# Designing a nanobody against a Rhodopseudomonas kinase

The target was a serine/threonine protein kinase from Rhodopseudomonas sp.

Target sequence: MLAAGQARAQAIWTDWRGSKFGTRIEYPSDLFAIQPEPDAQDGRTFAAADGAQIAAYGVFNDVVDFESAIAATTEGDAYSQVTYRRRHSGWAVVSGIRPIDGRPSVFYERYFLDPRKDVYHVVVMTYPTEAKATYDPIVRRIAGSLDSSRYTR

Starting nanobody, numbered sequentially rather than by an antibody scheme: QVQLVESGGGLVQAGGSLRLSCAASGRTSSILLYGWFRQAPGKERESVAAINARDGDTHYADSVKGRFTISRDNSKNTVYLQMNSLKPEDTAVYYCAAGHHAGWDWERLYHYWGQGTQVTVSS

Modelled complex:
Amino acid sequence: MLAAGQARAQAIWTDWRGSKFGTRIEYPSDLFAIQPEPDAQDGRTFAAADGAQIAAYGVFNDVVDFESAIAATTEGDAYSQVTYRRRHSGWAVVSGIRPIDGRPSVFYERYFLDPRKDVYHVVVMTYPTEAKATYDPIVRRIAGSLDSSRYTR
Amino acid sequence: QVQLVESGGGLVQAGGSLRLSCAASGRTSSILLYGWFRQAPGKERESVAAINARDGDTHYADSVKGRFTISRDNSKNTVYLQMNSLKPEDTAVYYCAAGHHAGWDWERLYHYWGQGTQVTVSS
């Protein structure tokens, strides 16, 4: 796919691990540039040239609990049309369509509850709908990699 | 659905103060963060401050720490930005935003946005 001038990032997959919450993902670093760390150190943002973005971060479960966060994003609103949802014990996916900078865009979010249930981890990915063929498989792999590095020490 | 309406902007001399208000209405029960962003002419929009709607924890950009204070009136669904010791570089359109994600300084994580209120600081 990338050999045809660009459909997917297959060349370089890089592990990223957050220091504060232990949030972990893999991402294609030849497509996404890591952005400066925010002051709160809750996570990190990664940006592609075509406007696609990844945000990966953690939340203390007693601040906004895991169930409330999933319910809020699943509800949708006037600007976000939820088109897919999957729920299991300890994780969830919610995705759909919303405008970003005036462009129809996919949003794809995965939630993962830490085994101790004190923290959950989120990866939020957005990309233009015209780039779905490129990003759908990439996003599924990034989402599937969401984990907690607190248990790999 | 959530609507956000800002007010309180205006013209002020350097060293002065303004208080911005953001009235939130609609289905606000899912909101984790309220935030203030600003955009100066020709610049990218940047985060200013945020408050957690559940526990009141606050976050500030380094450029405004010690000068700006974000707060929330629990009874009115209203968020405030008290801006003291204003400088000409604080001149911008200020936007209220709300979302249910953590990442307080990540614009793309806020789902709802107000229309903005102009703050102009003259030297």
């Amino acid at each position: 796919m990338l050999a045809a001038g660009q459909a997917r990032a297959q060349a370089i997959w890089t592990d990223w691990r957050g220091s504060k919450f232990g949030t972990r993902i893999e991402y294609p670093s030849d497509l996404f540039a890591i952005q400066p760390e925010p002051d709160a150190q809750d996570g990190r943002t990664f940006a592609a040239a075509d406007g696609a973005q990844i945000a990966a971060y953690g939340v203390f479960n007693d601040v906004v609990d895991f169930e409330s966060a999933i319910a809020a994003t699943t509800e949708g609103d006037a600007y976000s049309q939820v088109t897919y949802r999957r729920r299991h014990s300890g994780w969830a996916v919610v995705s759909g369509i919303r405008p970003i900078d005036g462009r129809p865009s996919v949003f794809y979010e995965r939630y993962f509850l830490d085994p101790r249930k004190d923290v959950y981890h989120v990866v939020v990915m957005t990309y233009p709908t015209e780039a779905k063929a490129t990003y759908d498989p990439i996003v599924r792999r990034i989402a599937g990699s969401l984990d907690s590095s607190r248990y790999t020490r | 659905q959530v609507q956000l309406v800002e007010s309180g902007g205006g013209l002020v001399q350097a060293g002065g103060s303004l208080r911005l208000s953001c009235a939130a209405s609609g289905r606000t029960s899912s909101i984790l963060l309220y935030g203030w962003f600003r955009q100066a002419p020709g610049k990218e929009r940047e985060s200013v401050a945020a408050i957690n709607a559940r526990d009141g924890d606050t976050h500030y950009a380094d450029s405004v720490k010690g000068r700006f204070t974000i707060s929330r009136d629990n009874s009115k669904n209203t968020v405030y930005l008290q801006m003291n010791s204003l400088k000409p570089e604080d001149t911008a359109v200020y936007y209220c935003a709300a979302g249910h994600h953590a990442g307080w300084d990540w614009e793309r994580l806020y789902h709802y946005w107000g229309q903005g209120t102009q703050v102009t600081v003259s030297s």

All structures and binding effects here, however plausible, were computed rather than measured.

## CDR2 and CDR3 around the target's V63, D42 and Q53

The first candidate carried N52S in the binder's CDR2, where the asparagine only grazed the target's V63. The substitution was predicted to be harmless but no help, so the starting design remained the parent, the best design so far. Serine grazed the same valine, and both side chains were probably too short to do much there.

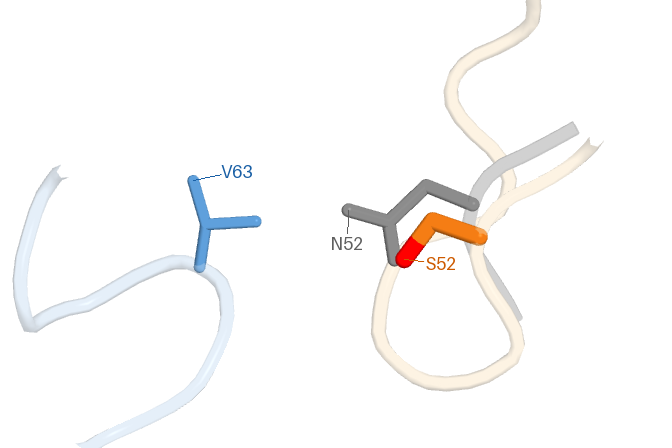
N52S beside the target's V63, with the old side chain in gray, the new one in orange and target residues in blue. The close-ups each come from a single predicted structure, whose polar contacts are dashed; the text counts only contacts that most of the models share.

A102N changed a CDR3 alanine that lay at the edge of contact with the target's D42, Y57 and V59. Predicted affinity rose, and this candidate became the parent. The asparagine packed against D42 and hydrogen-bonded to both it and the backbone of target G58, suggesting that the amide reached polar partners a methyl group could not use. Elsewhere, binder R108 traded a salt bridge with target D101 for a hydrogen bond to T126.

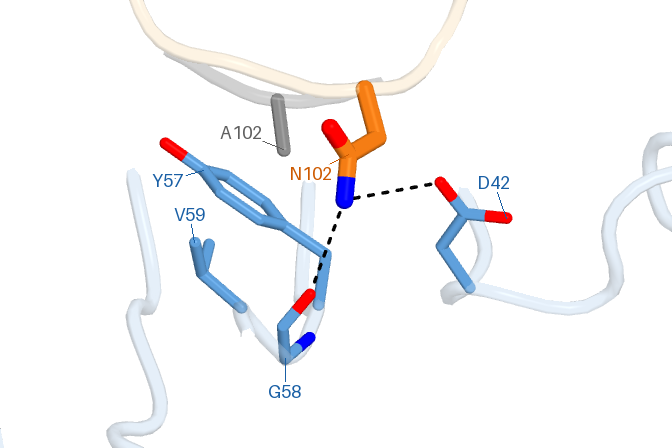
A102N among the target's D42, Y57, G58 and V59.

Next came R108Q. This CDR3 arginine lay against the target's Q53 and I100 and made hydrogen bonds with G51, R98 and T126. Predicted affinity fell sharply, and the binder could no longer be placed with confidence. Glutamine may have been too small to cover this stretch of the target.

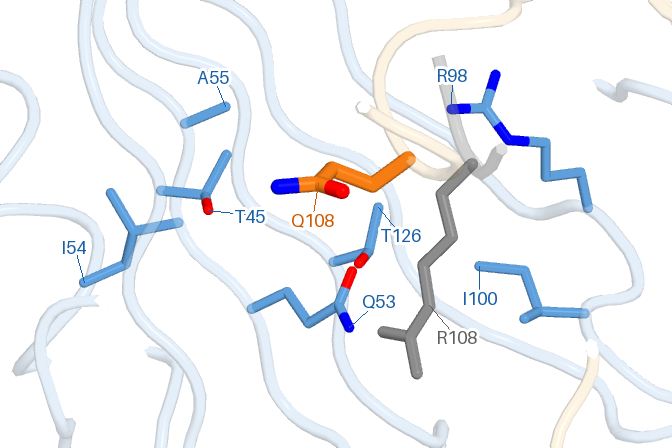
R108Q near the target's Q53, R98, I100 and T126.

## The loops facing the target's V64, Y57 and T45

In CDR1, S30G removed a serine side chain that only brushed the target's V64 and A72. The change was predicted to be harmful. Glycine stayed close to V64, while binder L109 lost its packing against target Y57 and binder R108 regained its salt bridge. The local contacts explained little, although glycine could have loosened the loop.

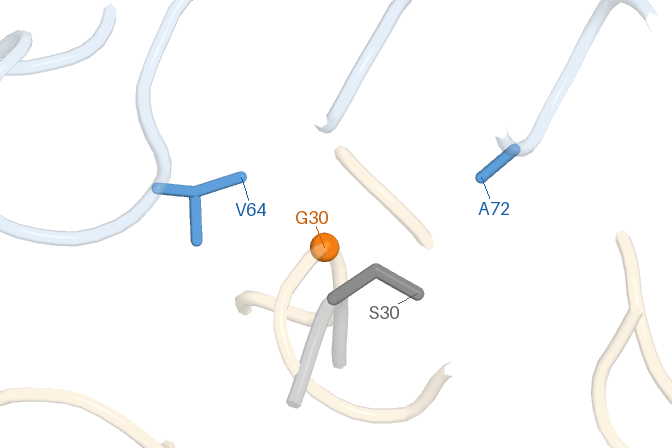
S30G beside the target's V64 and A72.

H101Y replaced a CDR3 histidine that rested against the target's Y57. Predicted affinity dropped steeply, and no reliable binding pose emerged. Tyrosine is also aromatic, but it is longer and lacks the ring nitrogens, so it may have suited neither the space nor the nearby polar groups.

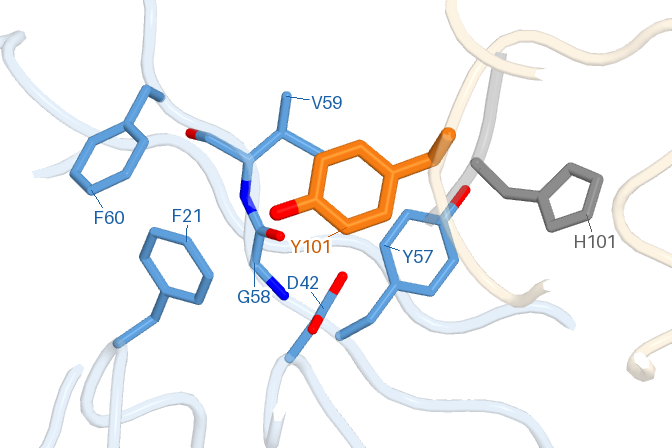
H101Y laid onto the parent's pose, near the target's F21, D42, Y57 and V59.

The CDR3 tryptophan exchanged in W106I spread across the target's P38, G43, R44, T45, A55 and Y57. This substitution was predicted to be very harmful, and it left the complex without a convincing arrangement. Isoleucine branches right beside the backbone, a shape that this part of the loop may have accommodated poorly.

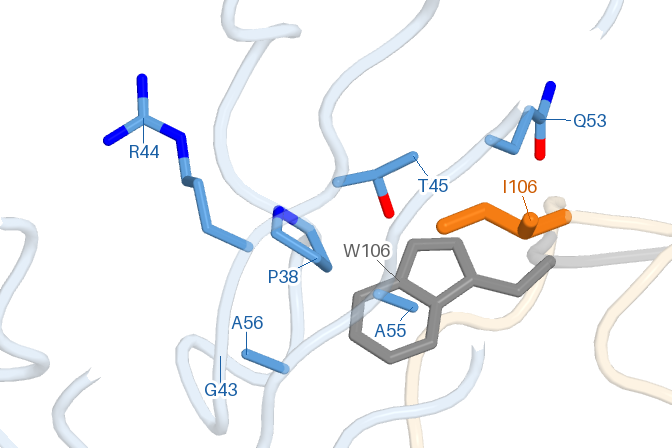
W106I near the target's P38, G43, R44, T45 and A55.

Back in CDR2, R54L altered an arginine that leaned on the target's V63. A large fall in predicted affinity followed, with no dependable pose. Leucine might seem a natural partner for valine, but the arginine's reach or polar tip apparently mattered more than a greasier surface.

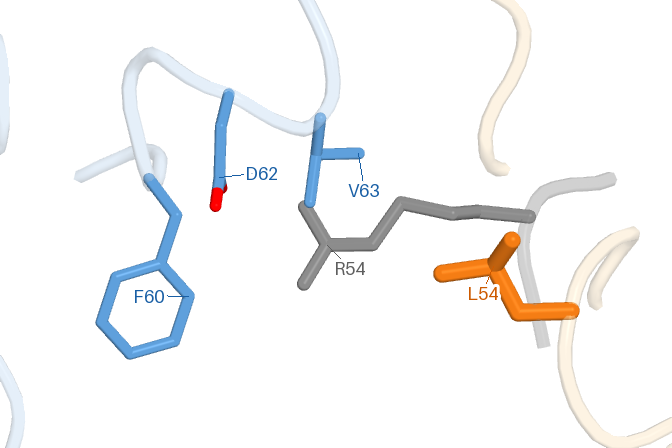
R54L beside the target's F60, D62 and V63.

## CDR3 along the target's strands

W106L returned to the tryptophan that covered the target's P38, G43 to T45, A55 and Y57. Predicted affinity rose substantially, making A102N/W106L the parent. Leucine settled against target T45 and Q53, and the whole binder shifted. Binder L32 now met target Y57, and binder D57 gained a salt bridge to target K20 and packing against A40. In exchange, binder Q1 lost a backbone hydrogen bond to target E75, and binder N102 lost its D42 packing and G58 bond.

Leucine has the same atoms as isoleucine but branches one carbon farther out. That shape may have let the loop reseat, with the benefit spread across the interface.

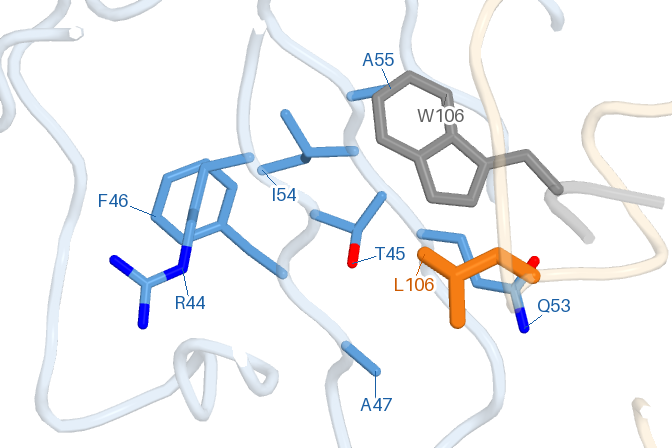
W106L near the target's R44, T45, Q53 and A55.

Y110F took the hydroxyl off a binder tyrosine that only skimmed the target's R98. The loss was predicted to be strongly harmful. Phenylalanine made no consistent contact with the target, but so small a difference did not explain the outcome. The hydroxyl may have helped hold CDR3 in shape.

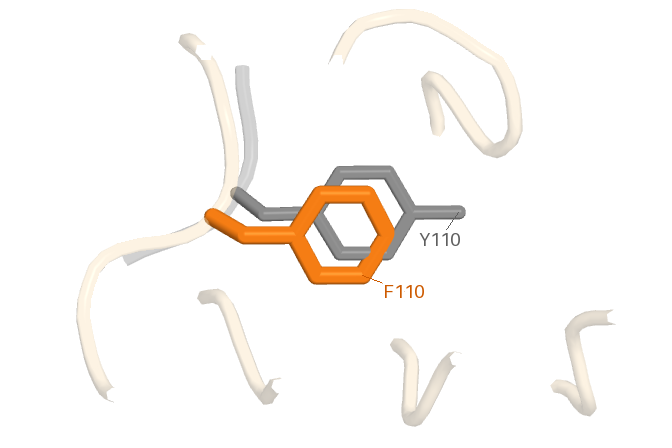
Y110F, with no target residue close enough to be drawn.

With L109F, a ring replaced a binder leucine that sat against the target's A55 and V124. Predicted affinity fell a long way. Phenylalanine kept both contacts, but binder D105 lost its hydrogen bond to target T45, so the extra bulk may have displaced the neighbouring part of the loop.

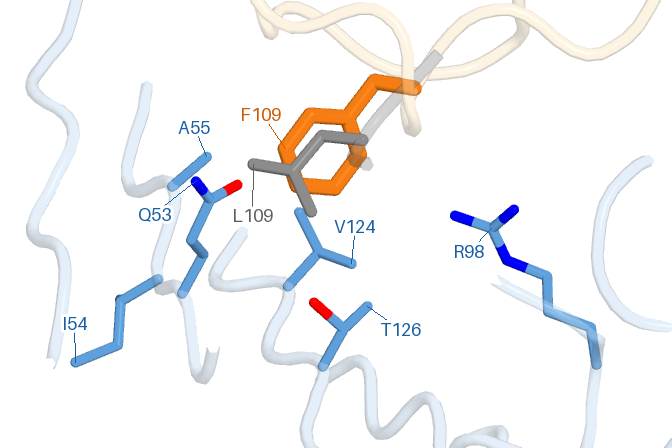
L109F near the target's Q53, A55 and V124.

L106V shortened the recently introduced leucine, which touched the target's T45 and Q53. It was predicted to do severe harm, and the binder found no clear placement. Valine branches beside the backbone just as isoleucine does, which strengthened the inference that this shape was unwelcome here.

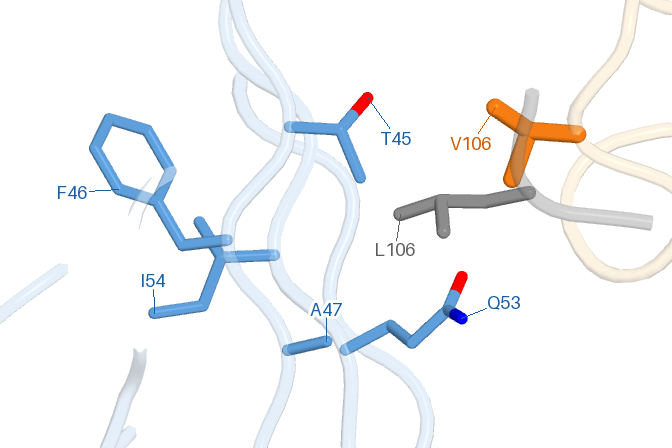
L106V near the target's T45, F46, A47 and Q53.

L109K put a lysine in place of the binder leucine lying on the target's A55 and V124. Predicted affinity plunged, leaving no trustworthy pose. Burying a charge against these nonpolar side chains would probably have meant shedding water with little in return.

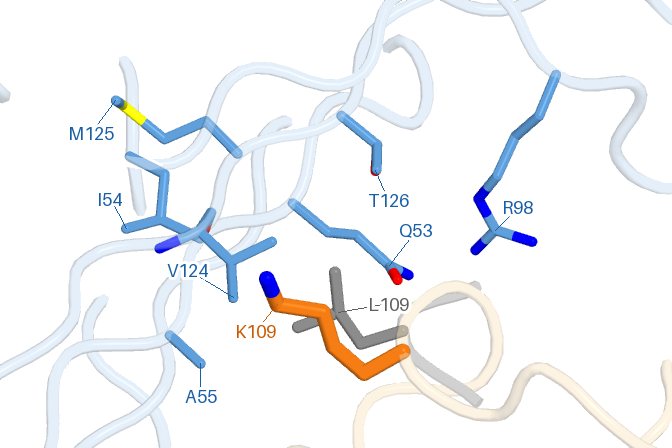
L109K laid onto the parent's pose, near the target's A55, R98 and V124.

The same leucine, with the same partners, became proline in L109P. This too was predicted to be highly harmful, and the binding geometry was uncertain. Proline restricts the backbone and reaches less far, so it could have both bent the loop and left the patch uncovered.

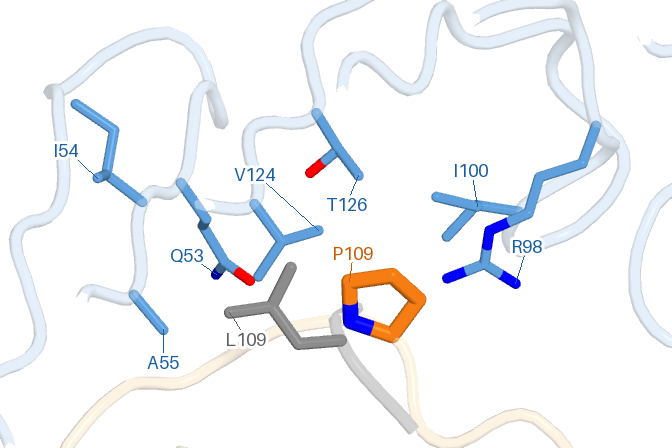
L109P laid onto the parent's pose, near the target's A55, I100 and V124.

## Around the target's Y57

G103T added a side chain to a CDR3 glycine that made only glancing contact with the target's T45 and A55. Predicted affinity fell heavily. Threonine packed against target Y57, and binder R108 gained a hydrogen bond to target Q53, while binder E107 moved away from the like charge of target D101. However, the binder lost L32's contact with Y57 and D105's bond to T45. The loop may have depended on glycine's small size or backbone freedom.

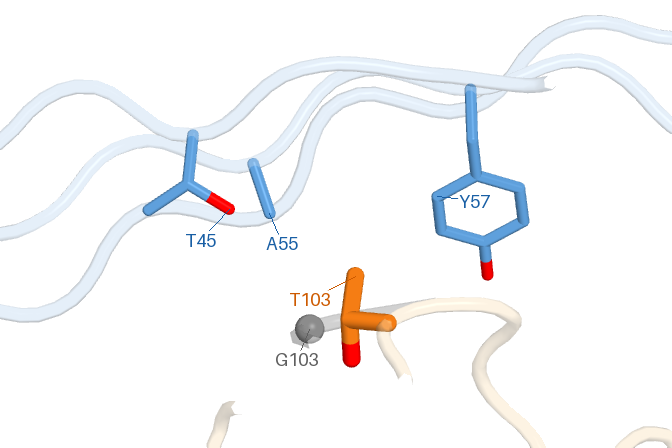
G103T beside the target's T45, A55 and Y57.

N102D altered the binder asparagine that hydrogen-bonded to the target's D42 and rested on Y57. The swap was predicted to be very damaging, and no pose could be assigned confidently. Aspartate has nearly the same shape, but it cannot donate that hydrogen bond, and its negative charge was probably repelled by D42.

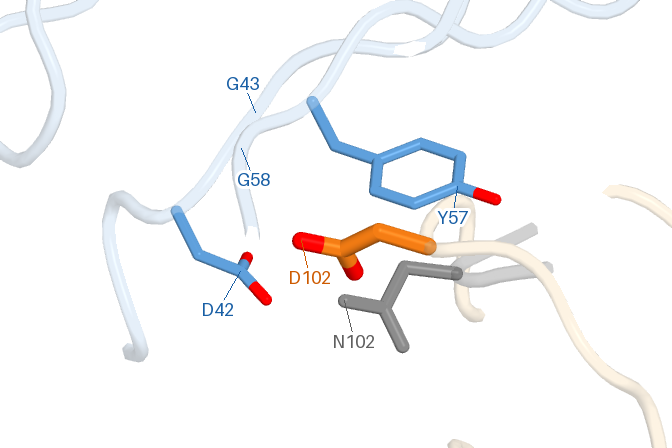
N102D laid onto the parent's pose, near the target's D42, G43, Y57 and G58.

In CDR1, L32G removed a leucine side chain nestled among the target's Y57, V59 and V64. Predicted affinity sank far below the parent's, with no well-defined complex. Glycine presumably left this hydrophobic cluster without a partner and made the loop more flexible as well.

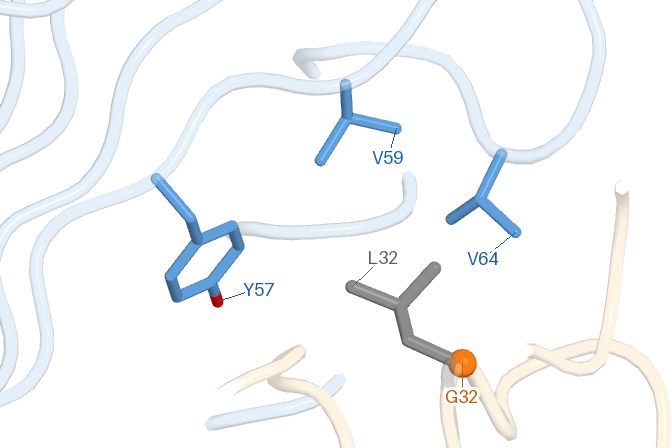
L32G laid onto the parent's pose, beside the target's Y57, V59 and V64.

## The target's V63 loop and Q53 strand

N52R revisited the CDR2 asparagine, which in this parent only just reached the target's D42. Predicted affinity climbed sharply, and N52R/A102N/W106L became the parent. Arginine lay against target V63 and V64, and the pose shifted again. Binder R54 gained a hydrogen bond to the backbone of V63, binder V2 bonded through its backbone to target D77, and binder L32 exchanged target Y57 for A72. Binder D57 gave up its contacts with K20 and A40.

Since serine had changed little here in the starting design, length was a likely cause. Arginine's long hydrocarbon stem can pack against valines while its charged tip stays in water.

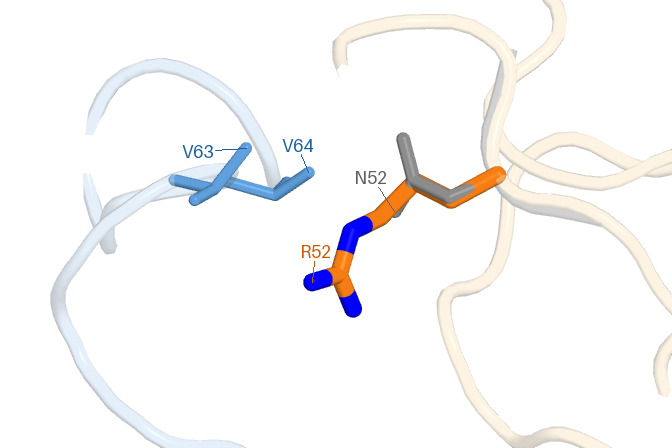
N52R beside the target's V63 and V64, with the previous binder laid onto the new pose.

R108F replaced the CDR3 arginine, which now packed against and hydrogen-bonded to the target's Q53 and formed a salt bridge with D101. Predicted affinity held about level, and the parent was kept. Phenylalanine spread over target Q53, I54, A55, V124 and T126, while binder R27 gained packing and a salt bridge with target D77, plus a hydrogen bond to the backbone of E75. These gains may have offset the lost polar contacts. Alongside the glutamine result, this suggested that bulk mattered more than charge here.

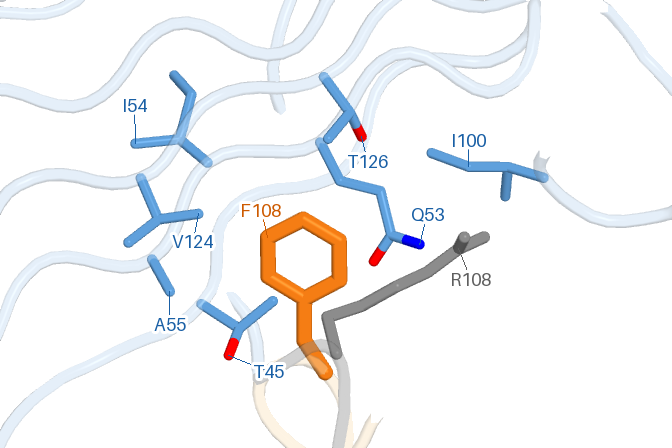
R108F near the target's Q53, I54, A55, V124 and T126.

## The interface as a whole

The best design was N52R/A102N/W106L, with a confidently modelled interface and a predicted affinity far above that of the start.

Final sequence: QVQLVESGGGLVQAGGSLRLSCAASGRTSSILLYGWFRQAPGKERESVAAIRARDGDTHYADSVKGRFTISRDNSKNTVYLQMNSLKPEDTAVYYCAAGHHNGWDLERLYHYWGQGTQVTVSS

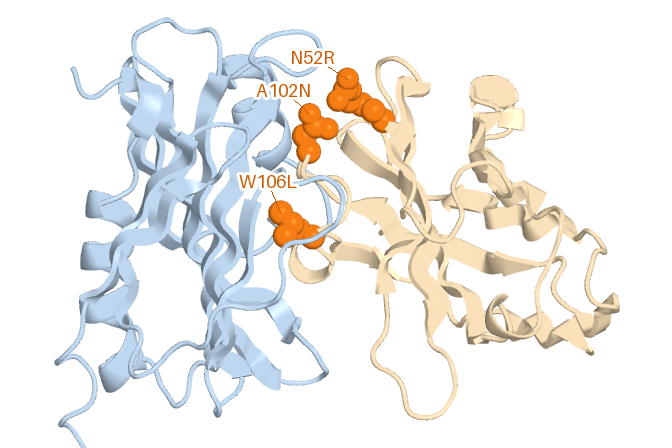
The final complex, with the target in pale blue, the binder in pale orange and the side chains that differ from the start as orange spheres.

The predictions favored a binder whose CDR3 fitted closely against the target's strands. That meant histidine at 101 and leucine at 109, both against target Y57 and V124, and leucine at 106, which ended up against target P38, G43, R44 and Y57. Position 102 did best with a neutral amide, first bonded to target D42 and finally packed against V59 and V64. Position 108 accepted a large side chain, either arginine or phenylalanine.

Outside CDR3, the predictions favored covering the target's V63 and V64 with a leucine at binder position 32 and long arginines at 52 and 54.

They argued against branching beside the backbone at binder position 106, a negative charge at 102, tyrosine at 101, glutamine at 108, and a ring, a positive charge or proline at 109. They also favored keeping the binder's S30, G103 and Y110, where substitutions lowered predicted affinity even though the original residues had hardly touched the target when they were changed.